Mutating a minibinder against an Escherichia coli RHS repeat protein

The starting design was an 89-residue minibinder that lay across the strands and loops of an RHS repeat protein from Escherichia coli. All structures and outcomes here came from computational prediction, so real binding may differ.

Target sequence: IEYDKRGRPVSVTEGGLTRSMGYDAAGRITVLTNENGSQSMFRYDPVDRLTEQRGFDGRTQRYQYDLTGKLTQSEDEGLITLWHYDASDRITRRTVNGDPAEQWQYDE

Starting binder sequence: GEIREYMKMTDDYLHHPVEKGDTVIVITGDLKTGILKAEIRSKTVNDGIEILMYAMSKLPFPVIIDPLVFQRLPDELVANVRLIKVPKQ

Co-folded model of the target and the binder:
């Protein structure tokens, strides 16, 4: 394992194959390079919540959050999932491209 | 035969359900073919990658990651990973 000046792993070689990791200034992983040289990428907001990633296959996912930090929307290559909450911040409903997918019921 | 291998960040795995906030990886598949799947649950990408790299170091053969997909759920990240045994060379 190779490390950067701050002791974070930047590459790992096993069985003659190498993978590597890139970091932002806050120490969050922003790039993963696999043994074939393909890359996965990650982006974050200022409060460390994941907002975007690209997989090794090139597929992109995006995420949005409300002001309290709850996930409200995810997007996978155009497939939009919405997450809904009650006044107690409990998840109540998930839709996919406008179609109901899951519902949660809570008793009081 | 395939043997399921479980890793957990706490020592309570067998006596308690996985607790909210734990970083967990479950690897399943066939050791003879060398095609394995992993499901990772973690709070952060860093934790998910860390447990994956640790688990890969414990496998009896080197593997490549293809694909690795993180999904952001309301309370956690879930990553699905395919690990493929590398032929010797």
């Amino acid at each position: 394992i190779e490390y950067d000046k701050r002791g974070r792993p930047v590459s790992v070689t096993e069985g003659g194959l190498t993978r590597s990791m890139g970091y932002d200034a806050a120490g969050r992983i922003t790039v993963l390079t696999n043994e074939n040289g393909s890359q996965s990428m990650f982006r974050y907001d200022p409060v460390d919540r994941l907002t975007e990633q690209r997989g090794f296959d090139g597929r992109t996912q995006r995420y949005q959050y409300d002001l309290t930090g709850k996930l409200t929307q995810s997007e996978d290559e155009g497939l939009i999932t919405l997450w809904h909450y009650d006044a107690s911040d409990r998840i109540t409903r998930r839709t996919v491209n406008g179609d109901p997918a899951e519902q949660w019921q809570y008793d009081e | 035969g395939e043997i399921r291998e479980y890793m957990k960040m706490t020592d309570d795995y067998l006596h308690h359900p996985v607790e909210k906030g734990d970083t967990v990886i479950v690897i399943t598949g066939d050791l003879k073919t060398g095609i394995l799947k992993a499901e990772i649950r973690s709070k952060t990408v860093n934790d998910g990658i860390e447990i994956l790299m640790y688990a890969m170091s414990k496998l009896p053969f080197p593997v490549i990651i293809d694909p690795l997909v993180f999904q952001r759920l309301p309370d956690e990240l879930v990553a699905n990973v395919r690990l493929i045994k590398v032929p010797k060379q």

The binder used mainly its first helix and sixth strand. On the helix, V45 rested against target F42 and L50, N46 and I49 met target I29, and M53 and M56 leaned on target R19. The strand made backbone hydrogen bonds to target N34, E35, Q53 and Y63, while its side chains met target residues including F42, F56, L71 and W83. Each round mutated the best design so far, the incumbent, and was judged against it.

Round 1. R72G, in the binder's sixth strand, was predicted to diminish binding. The arginine had packed against target Y63 and L71, with its backbone hydrogen-bonded to Y63. The variant could not be placed reliably. Glycine offers no side chain and loosens strands, and either effect could have mattered.

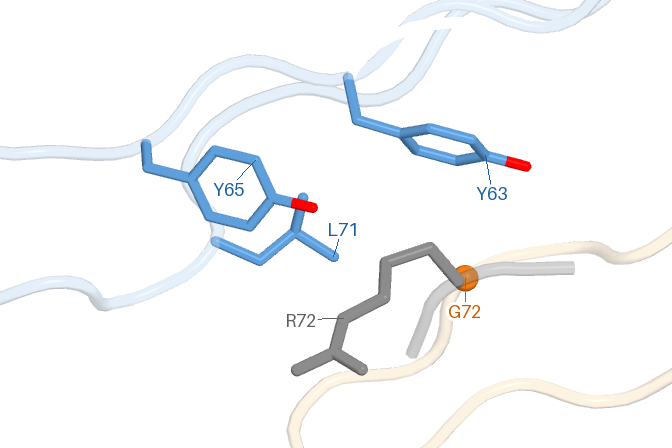
R72G overlaid on the earlier pose near target Y63, Y65 and L71, with the old side chain gray, the new one orange and target residues blue. Throughout, dashed lines are the polar contacts of just the one model drawn; some don't hold up in repeat predictions, and the text doesn't count them.

Round 2. With L68T and R72H together, computed binding went down. Binder L68 had lain against target F56, and R72 against target Y63 and L71. No dependable binding arrangement emerged. Both replacements have less reach and may have packed poorly, but their effects could not be separated.

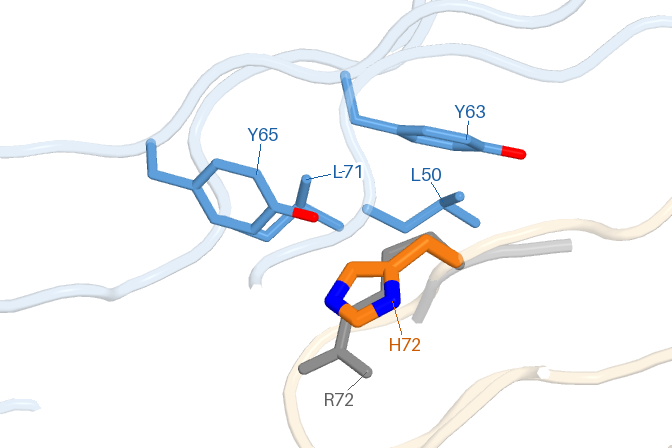
R72H superimposed on the earlier pose, with target L50, Y63, Y65 and L71.

Round 3. The pair T10D and N46T was predicted to be deleterious. Binder T10, in the second strand, had no lasting target contact, whereas N46 on the helix had hydrogen-bonded to the backbone of target G27 and I29. The variant's placement was uncertain. Threonine may have been too short for those bonds, though the added aspartate could also have contributed.

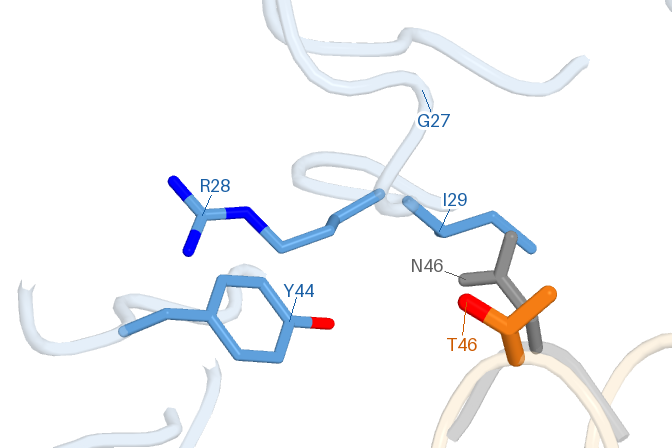
N46T on the earlier pose, beside target G27, R28, I29 and Y44.

Round 4. M53Y decreased predicted affinity. The binder's methionine had rested on target R19, and with tyrosine the complex was poorly defined. A flexible side chain can mold itself along an arginine, which a rigid ring perhaps could not do from this point on the helix.

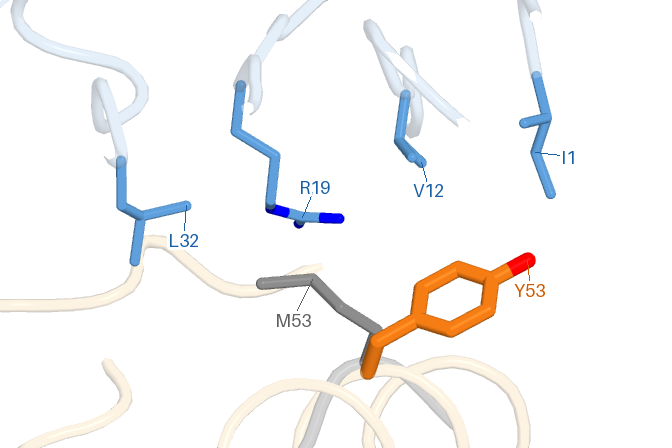
M53Y overlaid on the earlier pose among target I1, V12, R19 and L32.

Round 5. Computed binding fell with V86P. This binder loop residue had touched target L17, and the variant found no convincing position. Proline restricts the backbone, so it may have bent the loop away from that hydrophobic contact.

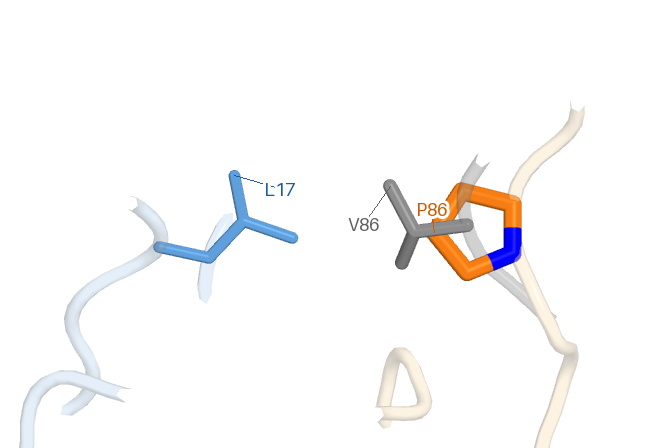
V86P superimposed on the earlier pose next to target L17.

Round 6. Combining F70V and L73V in the sixth strand was predicted to diminish binding. Binder F70 had packed against target F42 and made backbone hydrogen bonds to Q53 and Y63, while binder L73 met target W83. How the variant sat was unclear. The smaller valines plausibly left gaps beside these aromatic rings, though neither was tested alone.

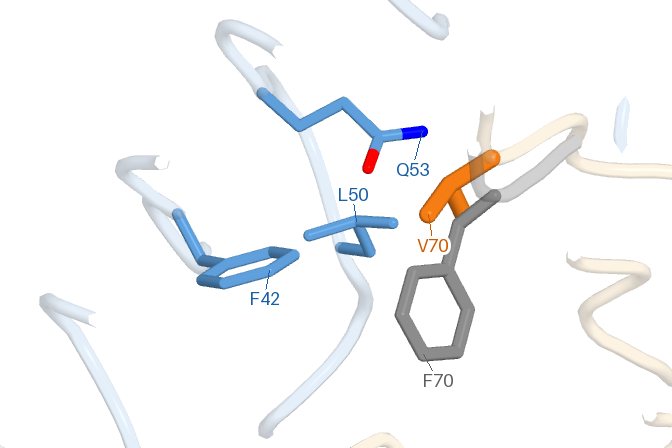
F70V on the earlier pose, with target F42, L50 and Q53.

Round 7. F70Y lowered predicted affinity, and the modelled placement became unreliable. The mutation added only a hydroxyl to the binder ring that had met target F42. That spot may have lacked room for the group, or a polar partner for it.

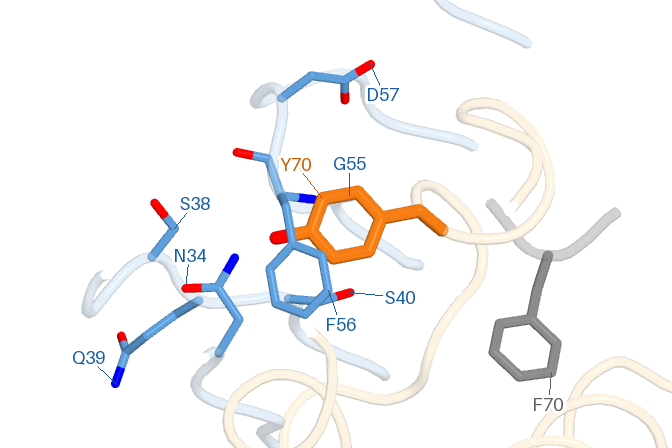
F70Y overlaid on the earlier pose, with target residues including N34, S40 and F56.

Round 8. P62N was predicted to be deleterious. The proline, in a binder loop leading into the sixth strand, had sat against target G15. No trustworthy arrangement was found with asparagine. Proline's compact, rigid ring may have suited the close approach that a glycine allows.

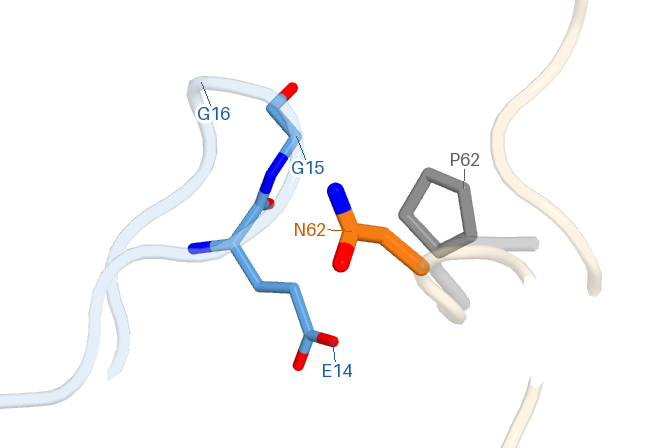
P62N superimposed on the earlier pose near target E14, G15 and G16.

Round 9. I65Y was predicted to boost binding and became the incumbent. The binder's isoleucine had made backbone hydrogen bonds to target N34 and E35. The tyrosine instead packed against target R19 and F56, and binder P62 gained contact with target E14. An aromatic ring pairs well with both arginine and phenylalanine, which may have outweighed the lost bonds.

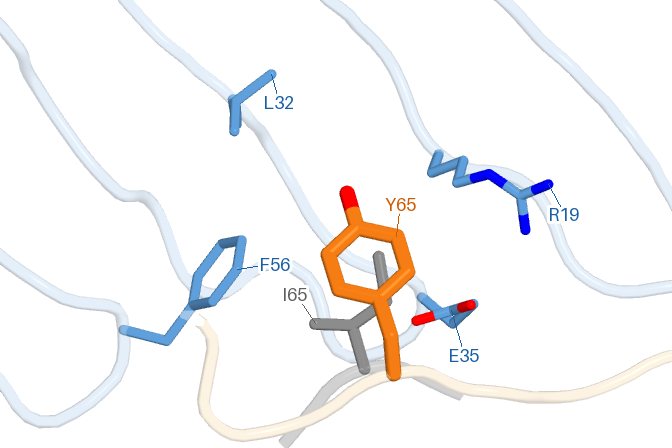
I65Y among target R19, L32, E35 and F56.

Round 10. With F70L and L77V, computed binding dropped sharply. Binder F70 had packed on target F42 and bonded through its backbone to Q53, while L77, in the seventh strand, only grazed target L50. The variant could not be positioned with confidence. Loss of the ring seemed the likelier cause, given rounds 6 and 7, but was not isolated.

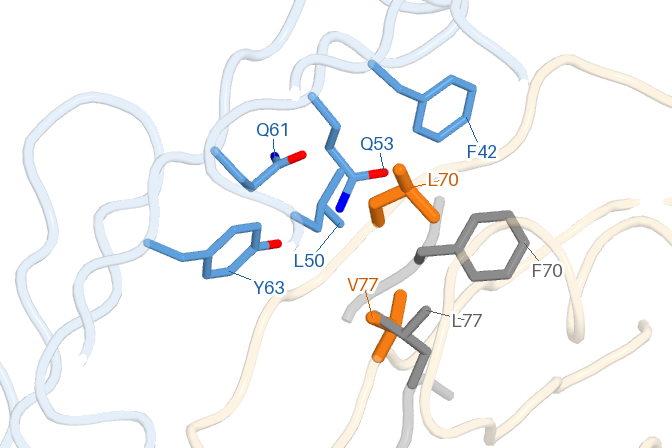
F70L and L77V on the earlier pose, with target F42, L50, Q53, Q61 and Y63.

Round 11. I49F with Y65D greatly decreased predicted affinity. Binder I49 had nestled against target I29 and L32, and binder Y65 against target R19 and F56. The resulting complex was ill defined. Phenylalanine may have crowded the helix contact, or aspartate may have sacrificed ring packing while bringing negative charge near target E35.

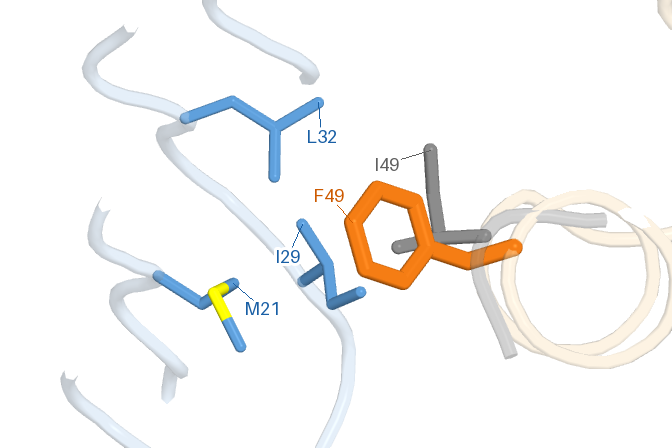
I49F overlaid on the earlier pose beside target M21, I29 and L32.

Round 12. V69H was predicted to diminish binding and left the binder's position in doubt. The valine had only brushed target Q61, so contacts explained little. Valine favors strand geometry, and it may have been supporting the binder's own sixth strand.

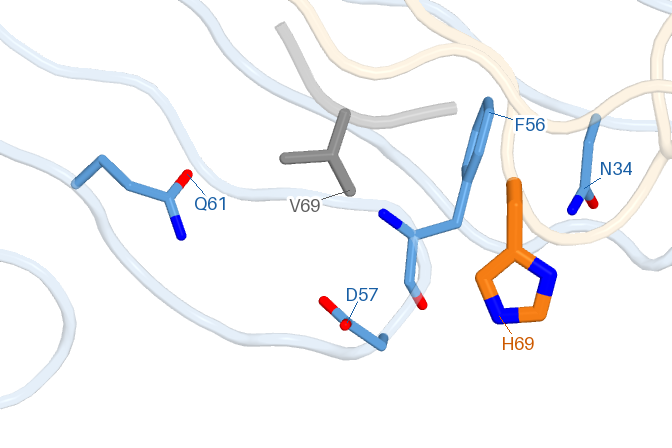
V69H superimposed on the earlier pose near target N34, F56, D57 and Q61.

Round 13. P67E and R72Q together raised computed binding greatly, giving a new incumbent. Binder P67 had no lasting target contact, and E67 merely skimmed target F56. Q72 kept the arginine's packing on target Y63 and L71, added target Y65, and restored the backbone hydrogen bond to Y63 that the previous incumbent lacked. The binder's own Y65 also gained backbone bonds to target N34 and E35. Removing proline may have relaxed the strand, or neutral glutamine may have fitted the tyrosines better, and the two could not be told apart.

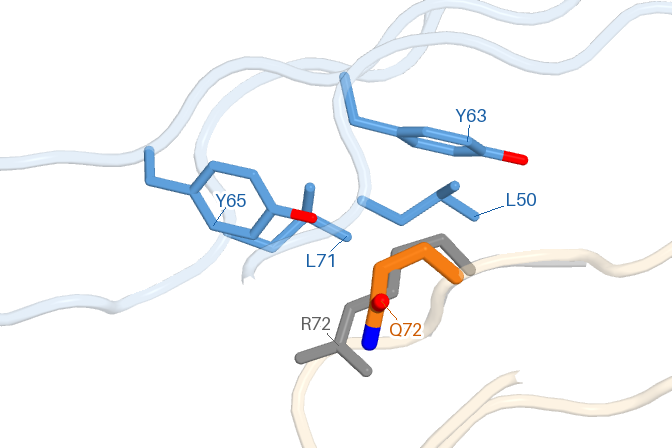
R72Q among target L50, Y63, Y65 and L71.

Round 14. I64M with P74Y was predicted to be strongly deleterious. Binder I64 had met target L17 and E35, and the loop residue P74 had tucked against target L71, W83, Y85 and I91. No reliable placement remained. Tyrosine may have been too large for the proline's hydrophobic niche, although methionine could also have unsettled the strand.

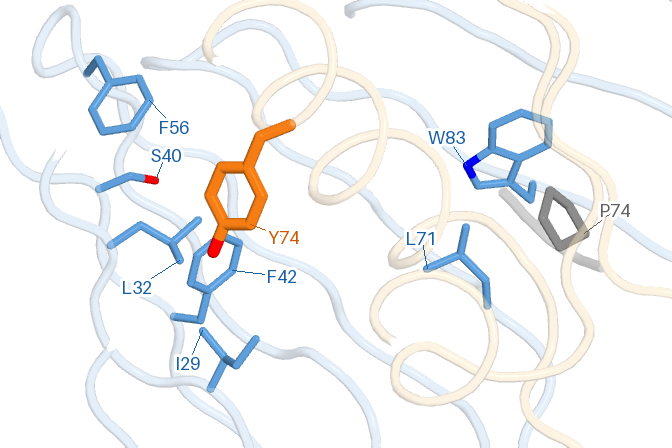
P74Y on the earlier pose, with target residues including F42, F56, L71 and W83.

Round 15. Y65I and N80T increased predicted affinity, and both were carried forward. Back as isoleucine, binder residue 65 kept its backbone bonds to target N34 and E35 and its packing on F56, but left R19. Binder L68 traded contact with target F56 for a backbone hydrogen bond to Q53, and binder I49 lost target L32. Position 80, in the seventh strand, had no steady target contact before or after. The contrast with round 9 suggested that the preference at 65 depended on the surrounding sequence, or that T80 helped indirectly.

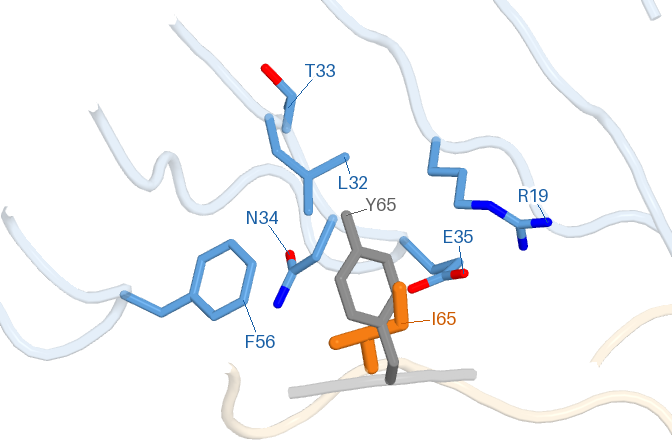
Y65I with target R19, L32, T33, N34, E35 and F56.

Round 16. Computed binding went down with M56N. The binder's methionine had packed on target R19, but the shorter, polar asparagine made only glancing contact with R19 and E14. Binder I65 picked up R19, yet binder N46 lost target R28 and binder M53 lost target M21, suggesting a less snugly seated helix.

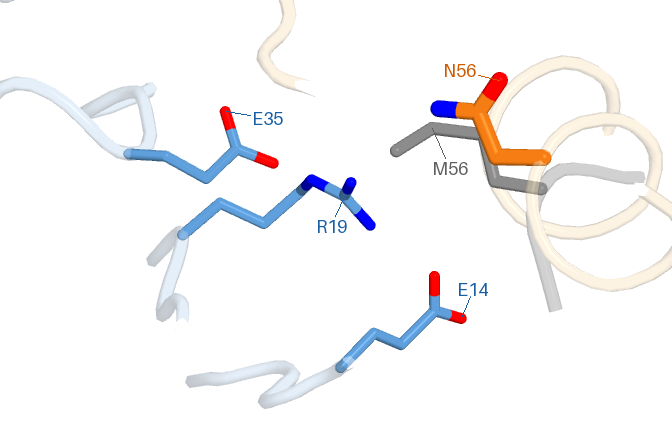
M56N near target E14, R19 and E35.

Round 17. I65E with Q72K was predicted to diminish binding markedly. Binder E65 formed a salt bridge with target R19, but sat near the like charge of E35 and lost the isoleucine's F56 packing and N34 backbone bond. K72 retained target Y63 and L71 but lost target Y65. Among other shifts, binder V63 gained a backbone bond to target R19 and binder L68 lost its bond to Q53. Repulsion and lost packing plausibly outweighed the salt bridge, with each mutation's share unknown.

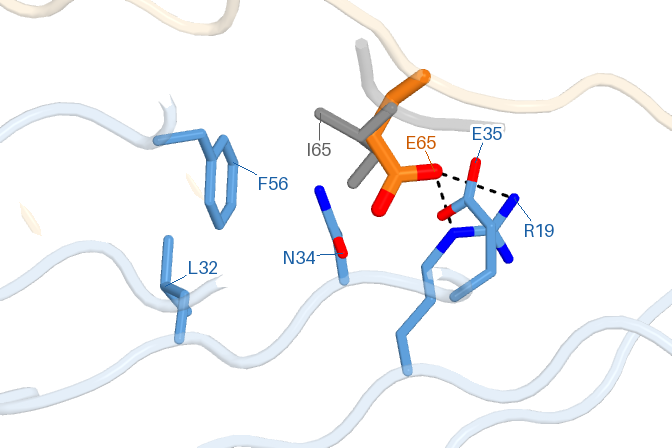
I65E among target R19, L32, N34, E35 and F56.

The best design overall came from round 15. It differed from the start by P67E, R72Q and N80T, had a confidently modelled interface, and was predicted to bind far better.

Final binder sequence: GEIREYMKMTDDYLHHPVEKGDTVIVITGDLKTGILKAEIRSKTVNDGIEILMYAMSKLPFPVIIDELVFQQLPDELVATVRLIKVPKQ

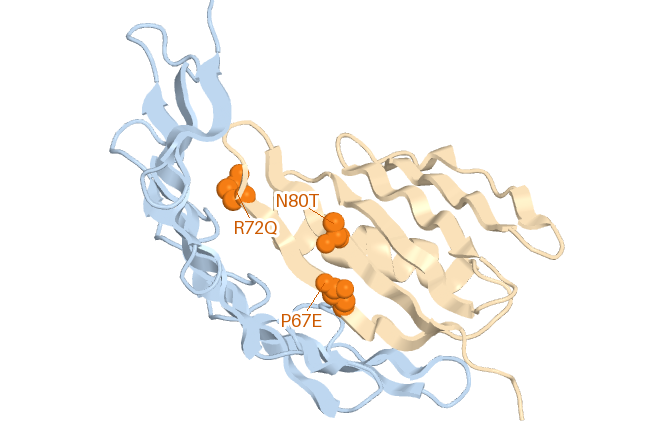
The whole final complex, with the target pale blue, the binder pale orange and side chains that differ from the start as orange spheres.

Against this target, the predictions favored a binder strand making backbone hydrogen bonds to target N34, E35, Q53 and Y63. Along it, they favored isoleucine or tyrosine at binder 65 against target F56, valine at 69, and phenylalanine at 70 against target F42. Glutamate at 67 and glutamine at 72 were favored as a pair, with the glutamine against target Y63, Y65 and L71. On the helix, they favored methionines at 53 and 56 against target R19 and, less certainly, asparagine at 46 and isoleucine at 49 by target I29. The binder's loops fared best with P62 at target G15, V86 at target L17 and, tentatively, P74 at target W83.

The predictions argued against glycine at binder 72, tyrosine at 53, a short polar residue at 56, and even an added hydroxyl at 70. Smaller side chains at 70 and acidic ones at 65 also looked unfavorable, though these were tried only alongside other mutations.